Antibody mutations against a Pseudomonadota DUF7668 domain-containing protein

Target sequence: MQSMDCAAVDLVKHVVELLVAGEFDAAAQVASYSRLSAEDIAEAIRSYGCILINPPSHVWQELDVISVAIAAQPTWSVVCNLWTLEEGRSDLSLVCTIAMPAGIDGPSIEIDGIYVR

Starting antibody Fv, heavy and light variable domains: VH: EVQLQESGPSLVKPSQTLSLTCSVTGDSITDEIWSWIRKFPGNKLEYMGYIDYGGSAYYHPSLKSRISITRDTSKNQYYLQLNSVTTEDTATYYCASVSGDVWGAGTTVTVSS VL: DIVLTQSPATLSVTPGDSVSLSCRASQSLDKKVHWYQQKSHESPRLLIKYASTLLSGIPSRFSGSGSGTDFTLSINSVETEDFGMYFCQQWLKLPLTFGGGTKLEIK

The site lies mainly on two target loops, around Ile53 and Leu85. At the start, heavy Ile33, Tyr50 and Val98 gather around target Leu85, while heavy Tyr53 lies against target Ile53, Pro56, Trp83 and Gly88. Light Trp91 meets target Leu85 and Glu86, light Leu94 rests on target Ile51, and light Lys32 hydrogen-bonds to the target Gly49 backbone. Numbering is sequential along each chain.

All structures and binding effects here are computed, and none has been tested experimentally. Each design is built on and compared with the incumbent, the best design so far.

Design 1. What does light W91R + K93E + L96I do in CDR-L3? Result: Predicted affinity decreases. Arg91 only grazes target Ile51 and Glu86, where tryptophan lay firmly against Leu85 and Glu86. Light positions 93 and 96 remain marginal. Heavy Asp52 gains hydrogen bonds to target Asn54, but these apparently cannot offset losing the aromatic ring.

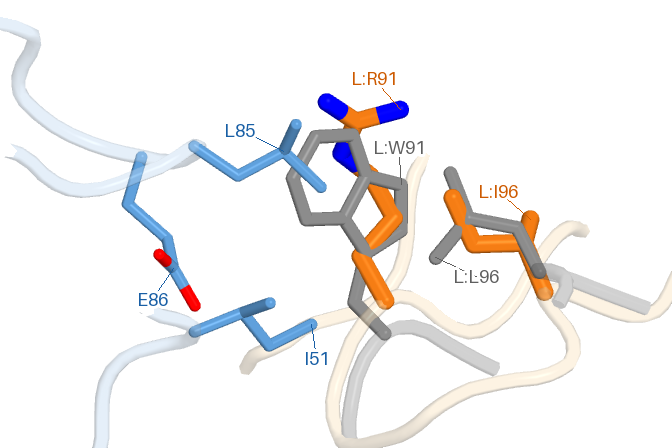
Light W91R + L96I near target Ile51, Leu85 and Glu86, with old side chains gray, new ones orange and target residues blue. Here and below, any dashes link polar atoms that lie close in one sampled model; the text follows the consensus of the predictions, so the two can differ.

Design 2. How does heavy Y50I + Y53Q fare in CDR-H2? Result: It ranks far lower. The model cannot place the antibody reliably, so the new contacts are unknown. Removing both rings plausibly weakens two largely nonpolar contacts at once, with target Leu85 and with the Ile53, Pro56 and Trp83 patch.

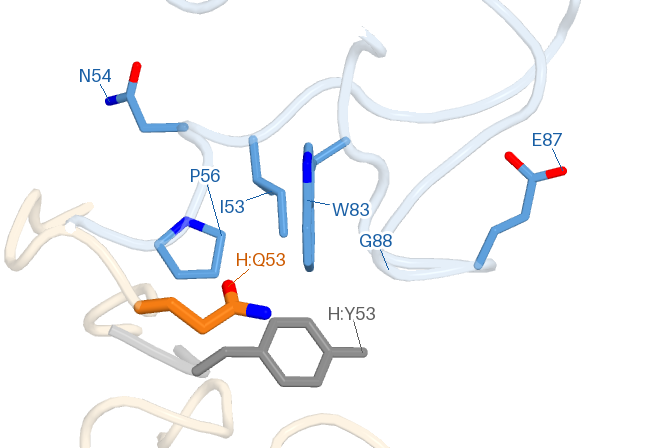
Heavy Y53Q beside target Ile53, Asn54, Pro56, Trp83, Glu87 and Gly88.

Design 3. What follows from heavy Y53M + light K93I? Result: Predicted affinity falls. Heavy Met53 keeps target Pro56 and Trp83 but gives up Ile53 and Gly88, suggesting that this flexible chain covers the patch less well. Light 93 only brushes target Ile51 either way.

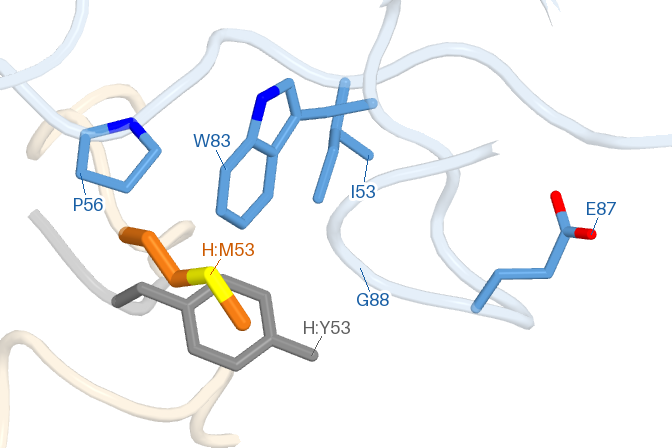
Heavy Y53M with target Ile53, Pro56, Trp83, Glu87 and Gly88.

Design 4. What happens with heavy G54M + light L94F? Result: The pair is predicted to diminish binding greatly. Heavy Met54 settles against target Pro55 and Pro56, and heavy Tyr58 gains a hydrogen bond to target Asn54. However, light Phe94 loses most of leucine's contact with target Ile51. Either larger side chain may fit poorly.

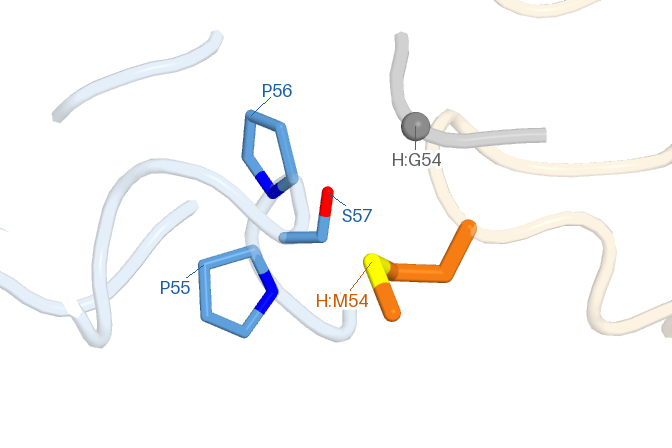
Heavy G54M next to target Pro55, Pro56 and Ser57.

Design 5. Where does heavy I33G + Y53E land? Result: Far lower in the ranking. Gly33, in CDR-H1, has no side chain to reach target Leu85, and Glu53 retains only Pro56 of tyrosine's four partners. Heavy Asp52 engages target Ile53 and Asn54 more fully, but the lost hydrophobic contact probably matters more.

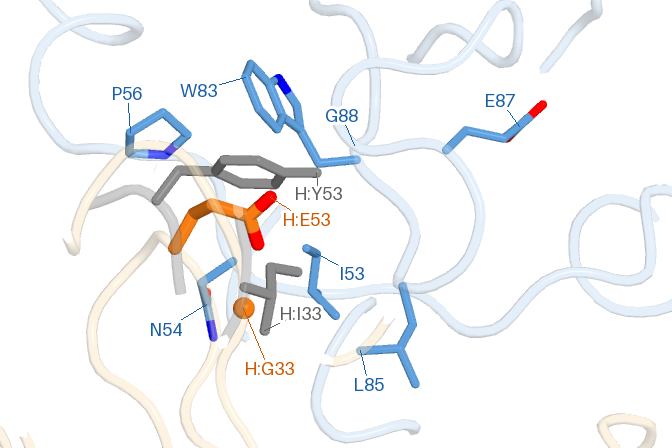
Heavy I33G + Y53E among target Ile53, Asn54, Pro56, Trp83, Leu85 and Glu87.

Design 6. What is the effect of light Y50N + W91F? Result: Predicted affinity decreases. Light Phe91 keeps target Leu85 and Glu86 and adds Ile51, while light Asn50, in CDR-L2, loses only a faint contact with Glu86. These contacts do not explain the decline.

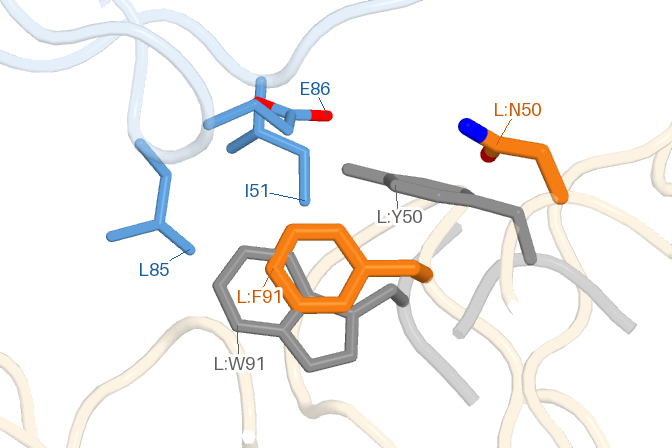
Light Y50N + W91F near target Ile51, Leu85 and Glu86.

Design 7. How does heavy I33V + D52H + light W91V compare? Result: It ranks much lower, with no dependable bound structure. Light Val91 may be too short to replace a ring against target Leu85 and Glu86, and heavy His52 may fit badly beside target Asn54. The three effects cannot be separated.

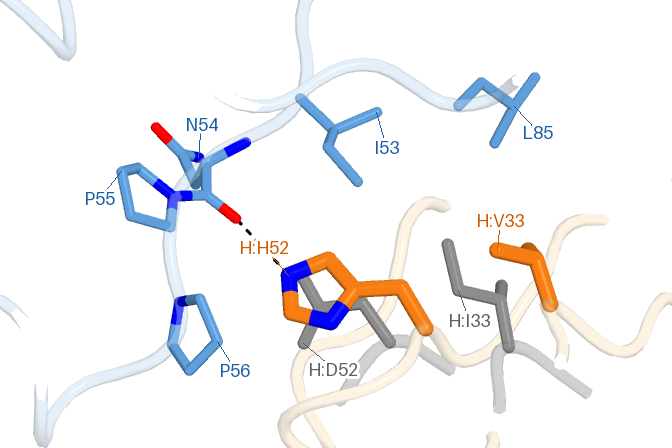
Heavy I33V + D52H with target Ile53, Asn54, Pro55, Pro56 and Leu85.

Design 8. What comes of heavy I33V + light L92G? Result: Predicted affinity rises, and both mutations enter the incumbent. Heavy Val33 still meets target Leu85, and light Gly92 sheds just a glancing contact with target Ile51. Heavy Tyr50 and Asp52 now lie against target Ile53, and Asp52 hydrogen-bonds to the target Asn54 backbone. Trimming side chains may let CDR-H2 sit closer.

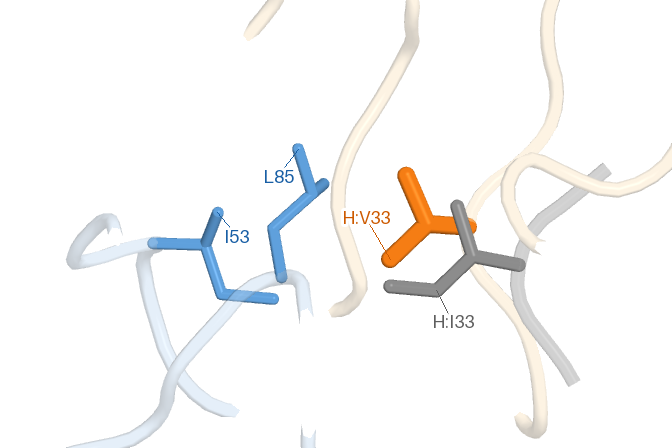
Heavy I33V beside target Ile53 and Leu85.

Design 9. What does light L29V + D30R + W91F bring? Result: The trio is predicted to boost binding and is carried forward. In CDR-L1, Val29 stays off the target, while Arg30 newly skims target Ser47, Tyr48 and Gly49. Phe91 keeps target Glu86 but leaves Leu85, and light Lys32 gains a salt bridge with Glu86. The smaller ring or the added positive charge may encourage that pairing, though W91F was also in the lower-ranked design 6.

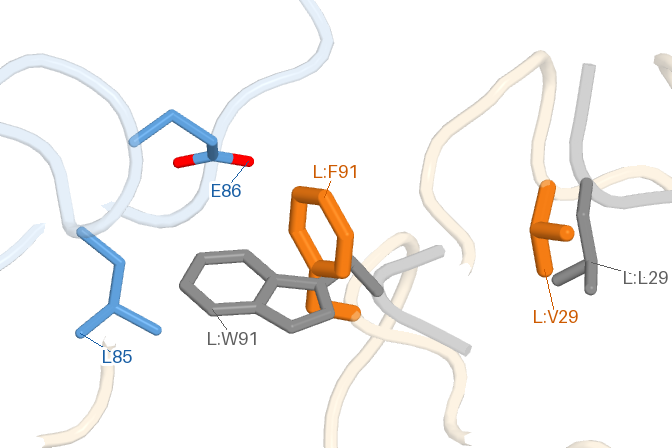
Light L29V + W91F with target Leu85 and Glu86.

Design 10. How does light K32M + G92W perform? Result: Predicted affinity falls steeply, and the modeled placement is uncertain. Methionine cannot reproduce lysine's salt bridge to target Glu86 or its hydrogen bond to the Gly49 backbone. Tryptophan at light 92 could also crowd the interface near target Ile51.

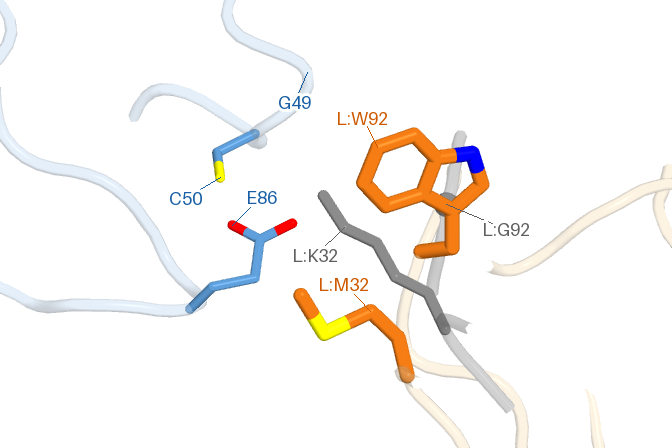
Light K32M + G92W near target Gly49, Cys50 and Glu86.

Design 11. What about heavy Y50T + light K93I? Result: The design ranks far lower. Heavy Thr50 still reaches target Leu85, but the antibody shifts. Heavy Val33 leaves Leu85, heavy Asp52 and Gly54 each lose a hydrogen bond to target Asn54, and light 93 loses its faint touch on target Ile51. Tyrosine's bulk may help set the binding orientation.

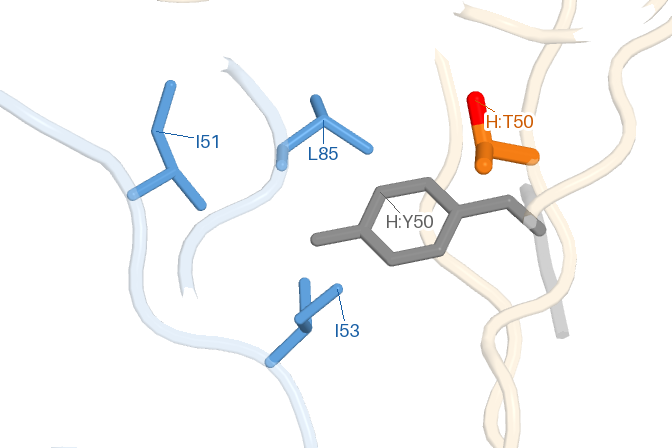
Heavy Y50T with target Ile51, Ile53 and Leu85.

Design 12. How does heavy I29V + Y53L turn out? Result: Predicted affinity increases, making this the incumbent. Heavy 29 stays clear of the target. Heavy Leu53 gives up target Pro55 but holds Ile53, Pro56 and Trp83, and heavy Ser56 gains a hydrogen bond to target Asn54. A branched aliphatic side chain seems sufficient for this patch, although Val29 could contribute indirectly.

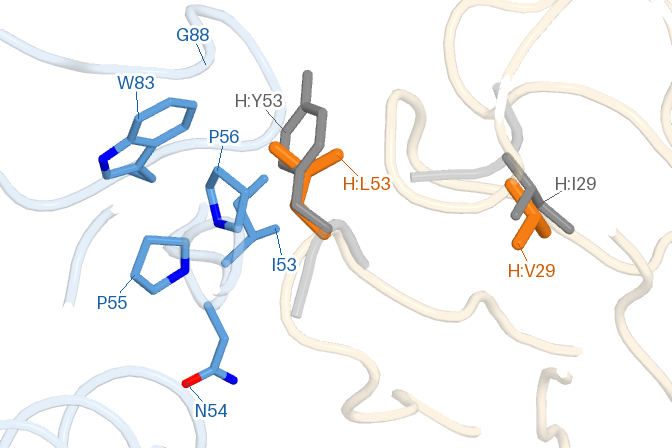
Heavy I29V + Y53L with target Ile53, Asn54, Pro55, Pro56 and Trp83.

Design 13. What does heavy L53S + light L94G change? Result: Predicted affinity drops sharply, and no trustworthy complex emerges. One leucine covered target Ile53, Pro56 and Trp83, and the other covered Ile51. Serine and glycine probably offer too little nonpolar surface to replace them.

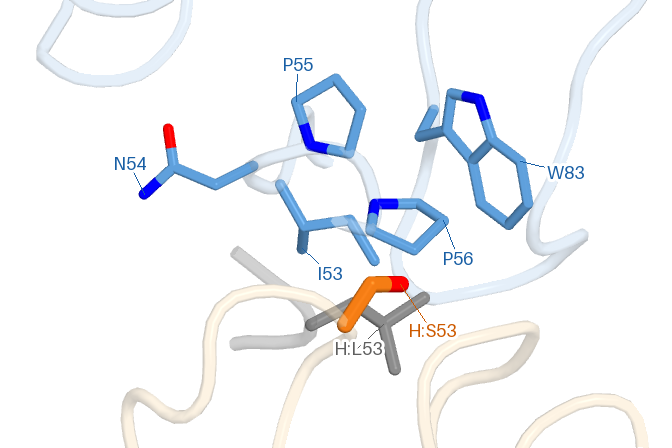
Heavy L53S beside target Ile53, Asn54, Pro55, Pro56 and Trp83.

Design 14. How does heavy D52E + S56N play out? Result: It is predicted to diminish binding markedly. Heavy Glu52 preserves both hydrogen bonds to target Asn54, but heavy Asn56 touches that residue without serine's bond. Heavy Gly54 loses its backbone bond there, and heavy Leu53 leaves target Ile53 and Trp83. The longer side chains may displace CDR-H2, outweighing a new bond from light Arg30 to the target Arg46 backbone.

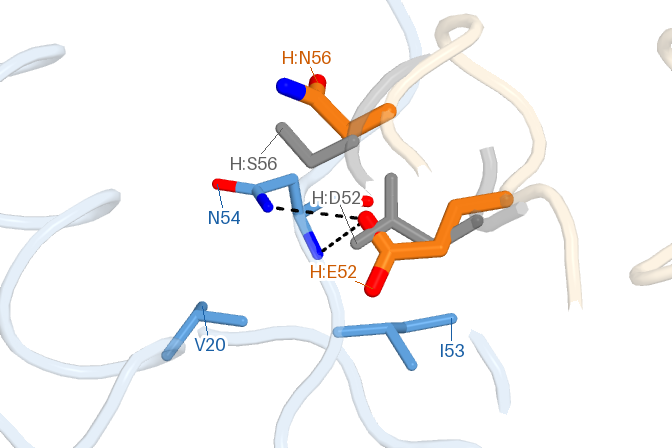
Heavy D52E + S56N near target Val20, Ile53 and Asn54.

Design 15. Where does heavy G54S + light R30Y rank? Result: Far lower. Heavy Ser54 touches target Asn54 but lacks glycine's backbone hydrogen bonds to Asn54 and Pro55. Heavy Asp52 and Ser56 each lose a bond to Asn54, and heavy Leu53 slips off target Ile53. Light 30 remains peripheral, now grazing target Arg46. Glycine may permit a close backbone approach that side chains obstruct, which would also fit design 4.

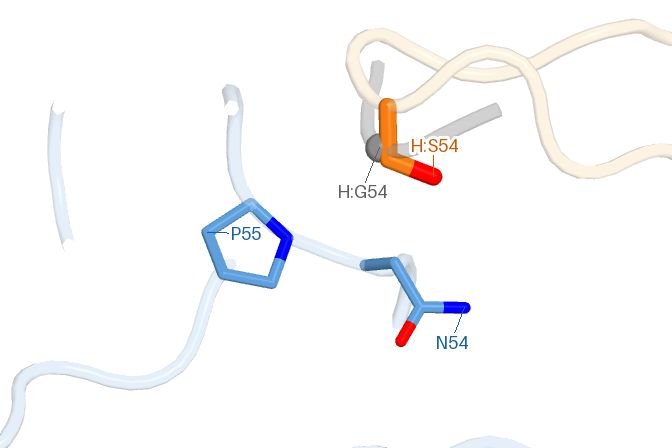
Heavy G54S next to target Asn54 and Pro55.

Design 16. What follows heavy L53D + S56T + light R30N? Result: Predicted affinity decreases greatly, with no reliable docked structure. Heavy Asp53 would bring a charge to the hydrophobic patch around target Trp83, and threonine's extra methyl could disturb the bond to target Asn54. Light Arg30 had only a glancing contact, with target Gly49, to lose.

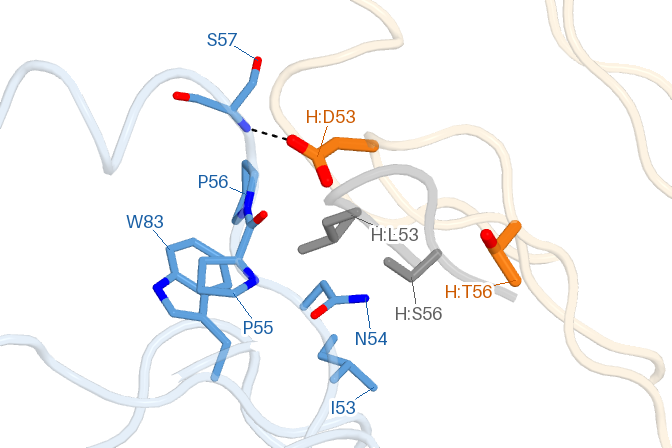
Heavy L53D + S56T with target Ile53, Asn54, Pro55, Pro56, Ser57 and Trp83.

Design 17. What happens when heavy L53Y + light F91W restores two starting residues? Result: Predicted affinity falls. Heavy Tyr53 regains target Pro55, light Trp91 regains target Leu85, and heavy Tyr50 meets target Ile53. Light Lys32 keeps its salt bridge but no longer nestles against target Glu86. The larger rings may compromise the fit, though the contacts explain little here.

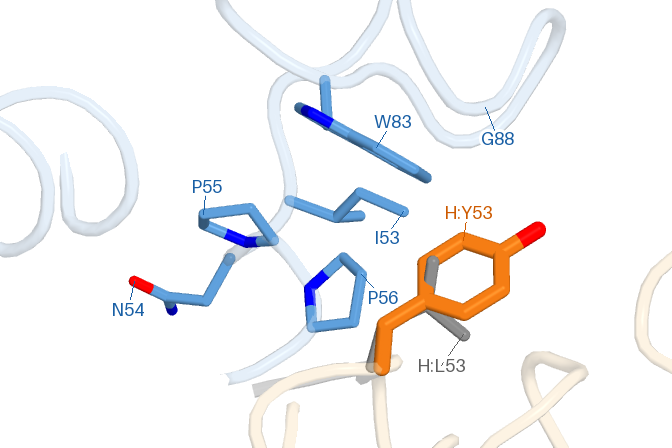
Heavy L53Y among target Ile53, Asn54, Pro55, Pro56, Trp83 and Gly88.

Design 18. What does heavy D52L + light L94F do? Result: It ranks much lower, and its position on the target is unresolved. Leucine's side chain cannot make aspartate's hydrogen bonds to target Asn54. Light Phe94 may also fit poorly against target Ile51, as in design 4.

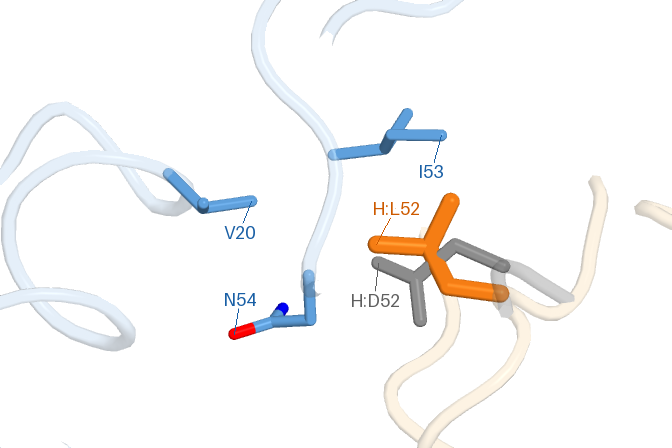
Heavy D52L, overlaid on the incumbent's pose, near target Val20, Ile53 and Asn54.

The best design overall is design 12, with heavy I29V + I33V + Y53L and light L29V + D30R + W91F + L92G. Its modeled interface is confident, and its predicted affinity is far higher than at the start.

Final sequence: VH: EVQLQESGPSLVKPSQTLSLTCSVTGDSVTDEVWSWIRKFPGNKLEYMGYIDLGGSAYYHPSLKSRISITRDTSKNQYYLQLNSVTTEDTATYYCASVSGDVWGAGTTVTVSS VL: DIVLTQSPATLSVTPGDSVSLSCRASQSVRKKVHWYQQKSHESPRLLIKYASTLLSGIPSRFSGSGSGTDFTLSINSVETEDFGMYFCQQFGKLPLTFGGGTKLEIK

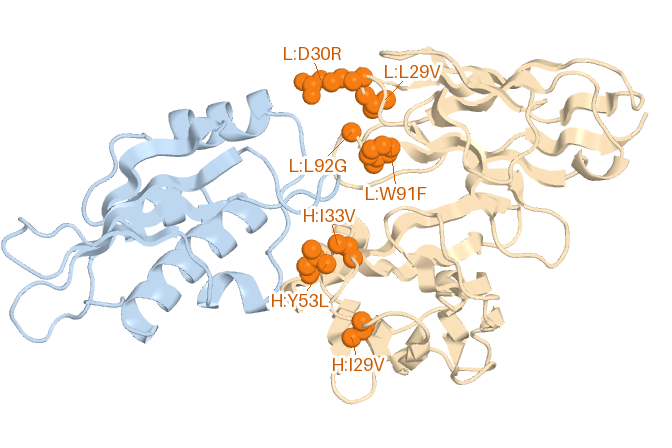
The final complex, with the target pale blue, the antibody pale orange and side chains that differ from the start as orange spheres.

What does this target want from a binder? Every design combines mutations, so individual preferences are inferences. The predictions favor hydrophobic cover in three places: heavy Val33, Tyr50 and Val98 around target Leu85; heavy Leu53 on target Ile53, Pro56 and Trp83; and light Leu94 on target Ile51. At target Asn54 they favor compact hydrogen-bonding partners, heavy Asp52 and Ser56, with heavy Gly54 bonding backbone to backbone. At target Glu86 they favor a positive charge from light Lys32 and an aromatic ring at light 91, phenylalanine in the best design.

The predictions disfavor polar or charged residues at heavy 53, extra bulk at heavy 52, 54 and 56, and loss of the heavy Tyr50 ring or the light Lys32 charge. Glycine at heavy 33, non-aromatic residues at light 91, and phenylalanine or glycine at light 94 likewise appear only in lower-ranked designs.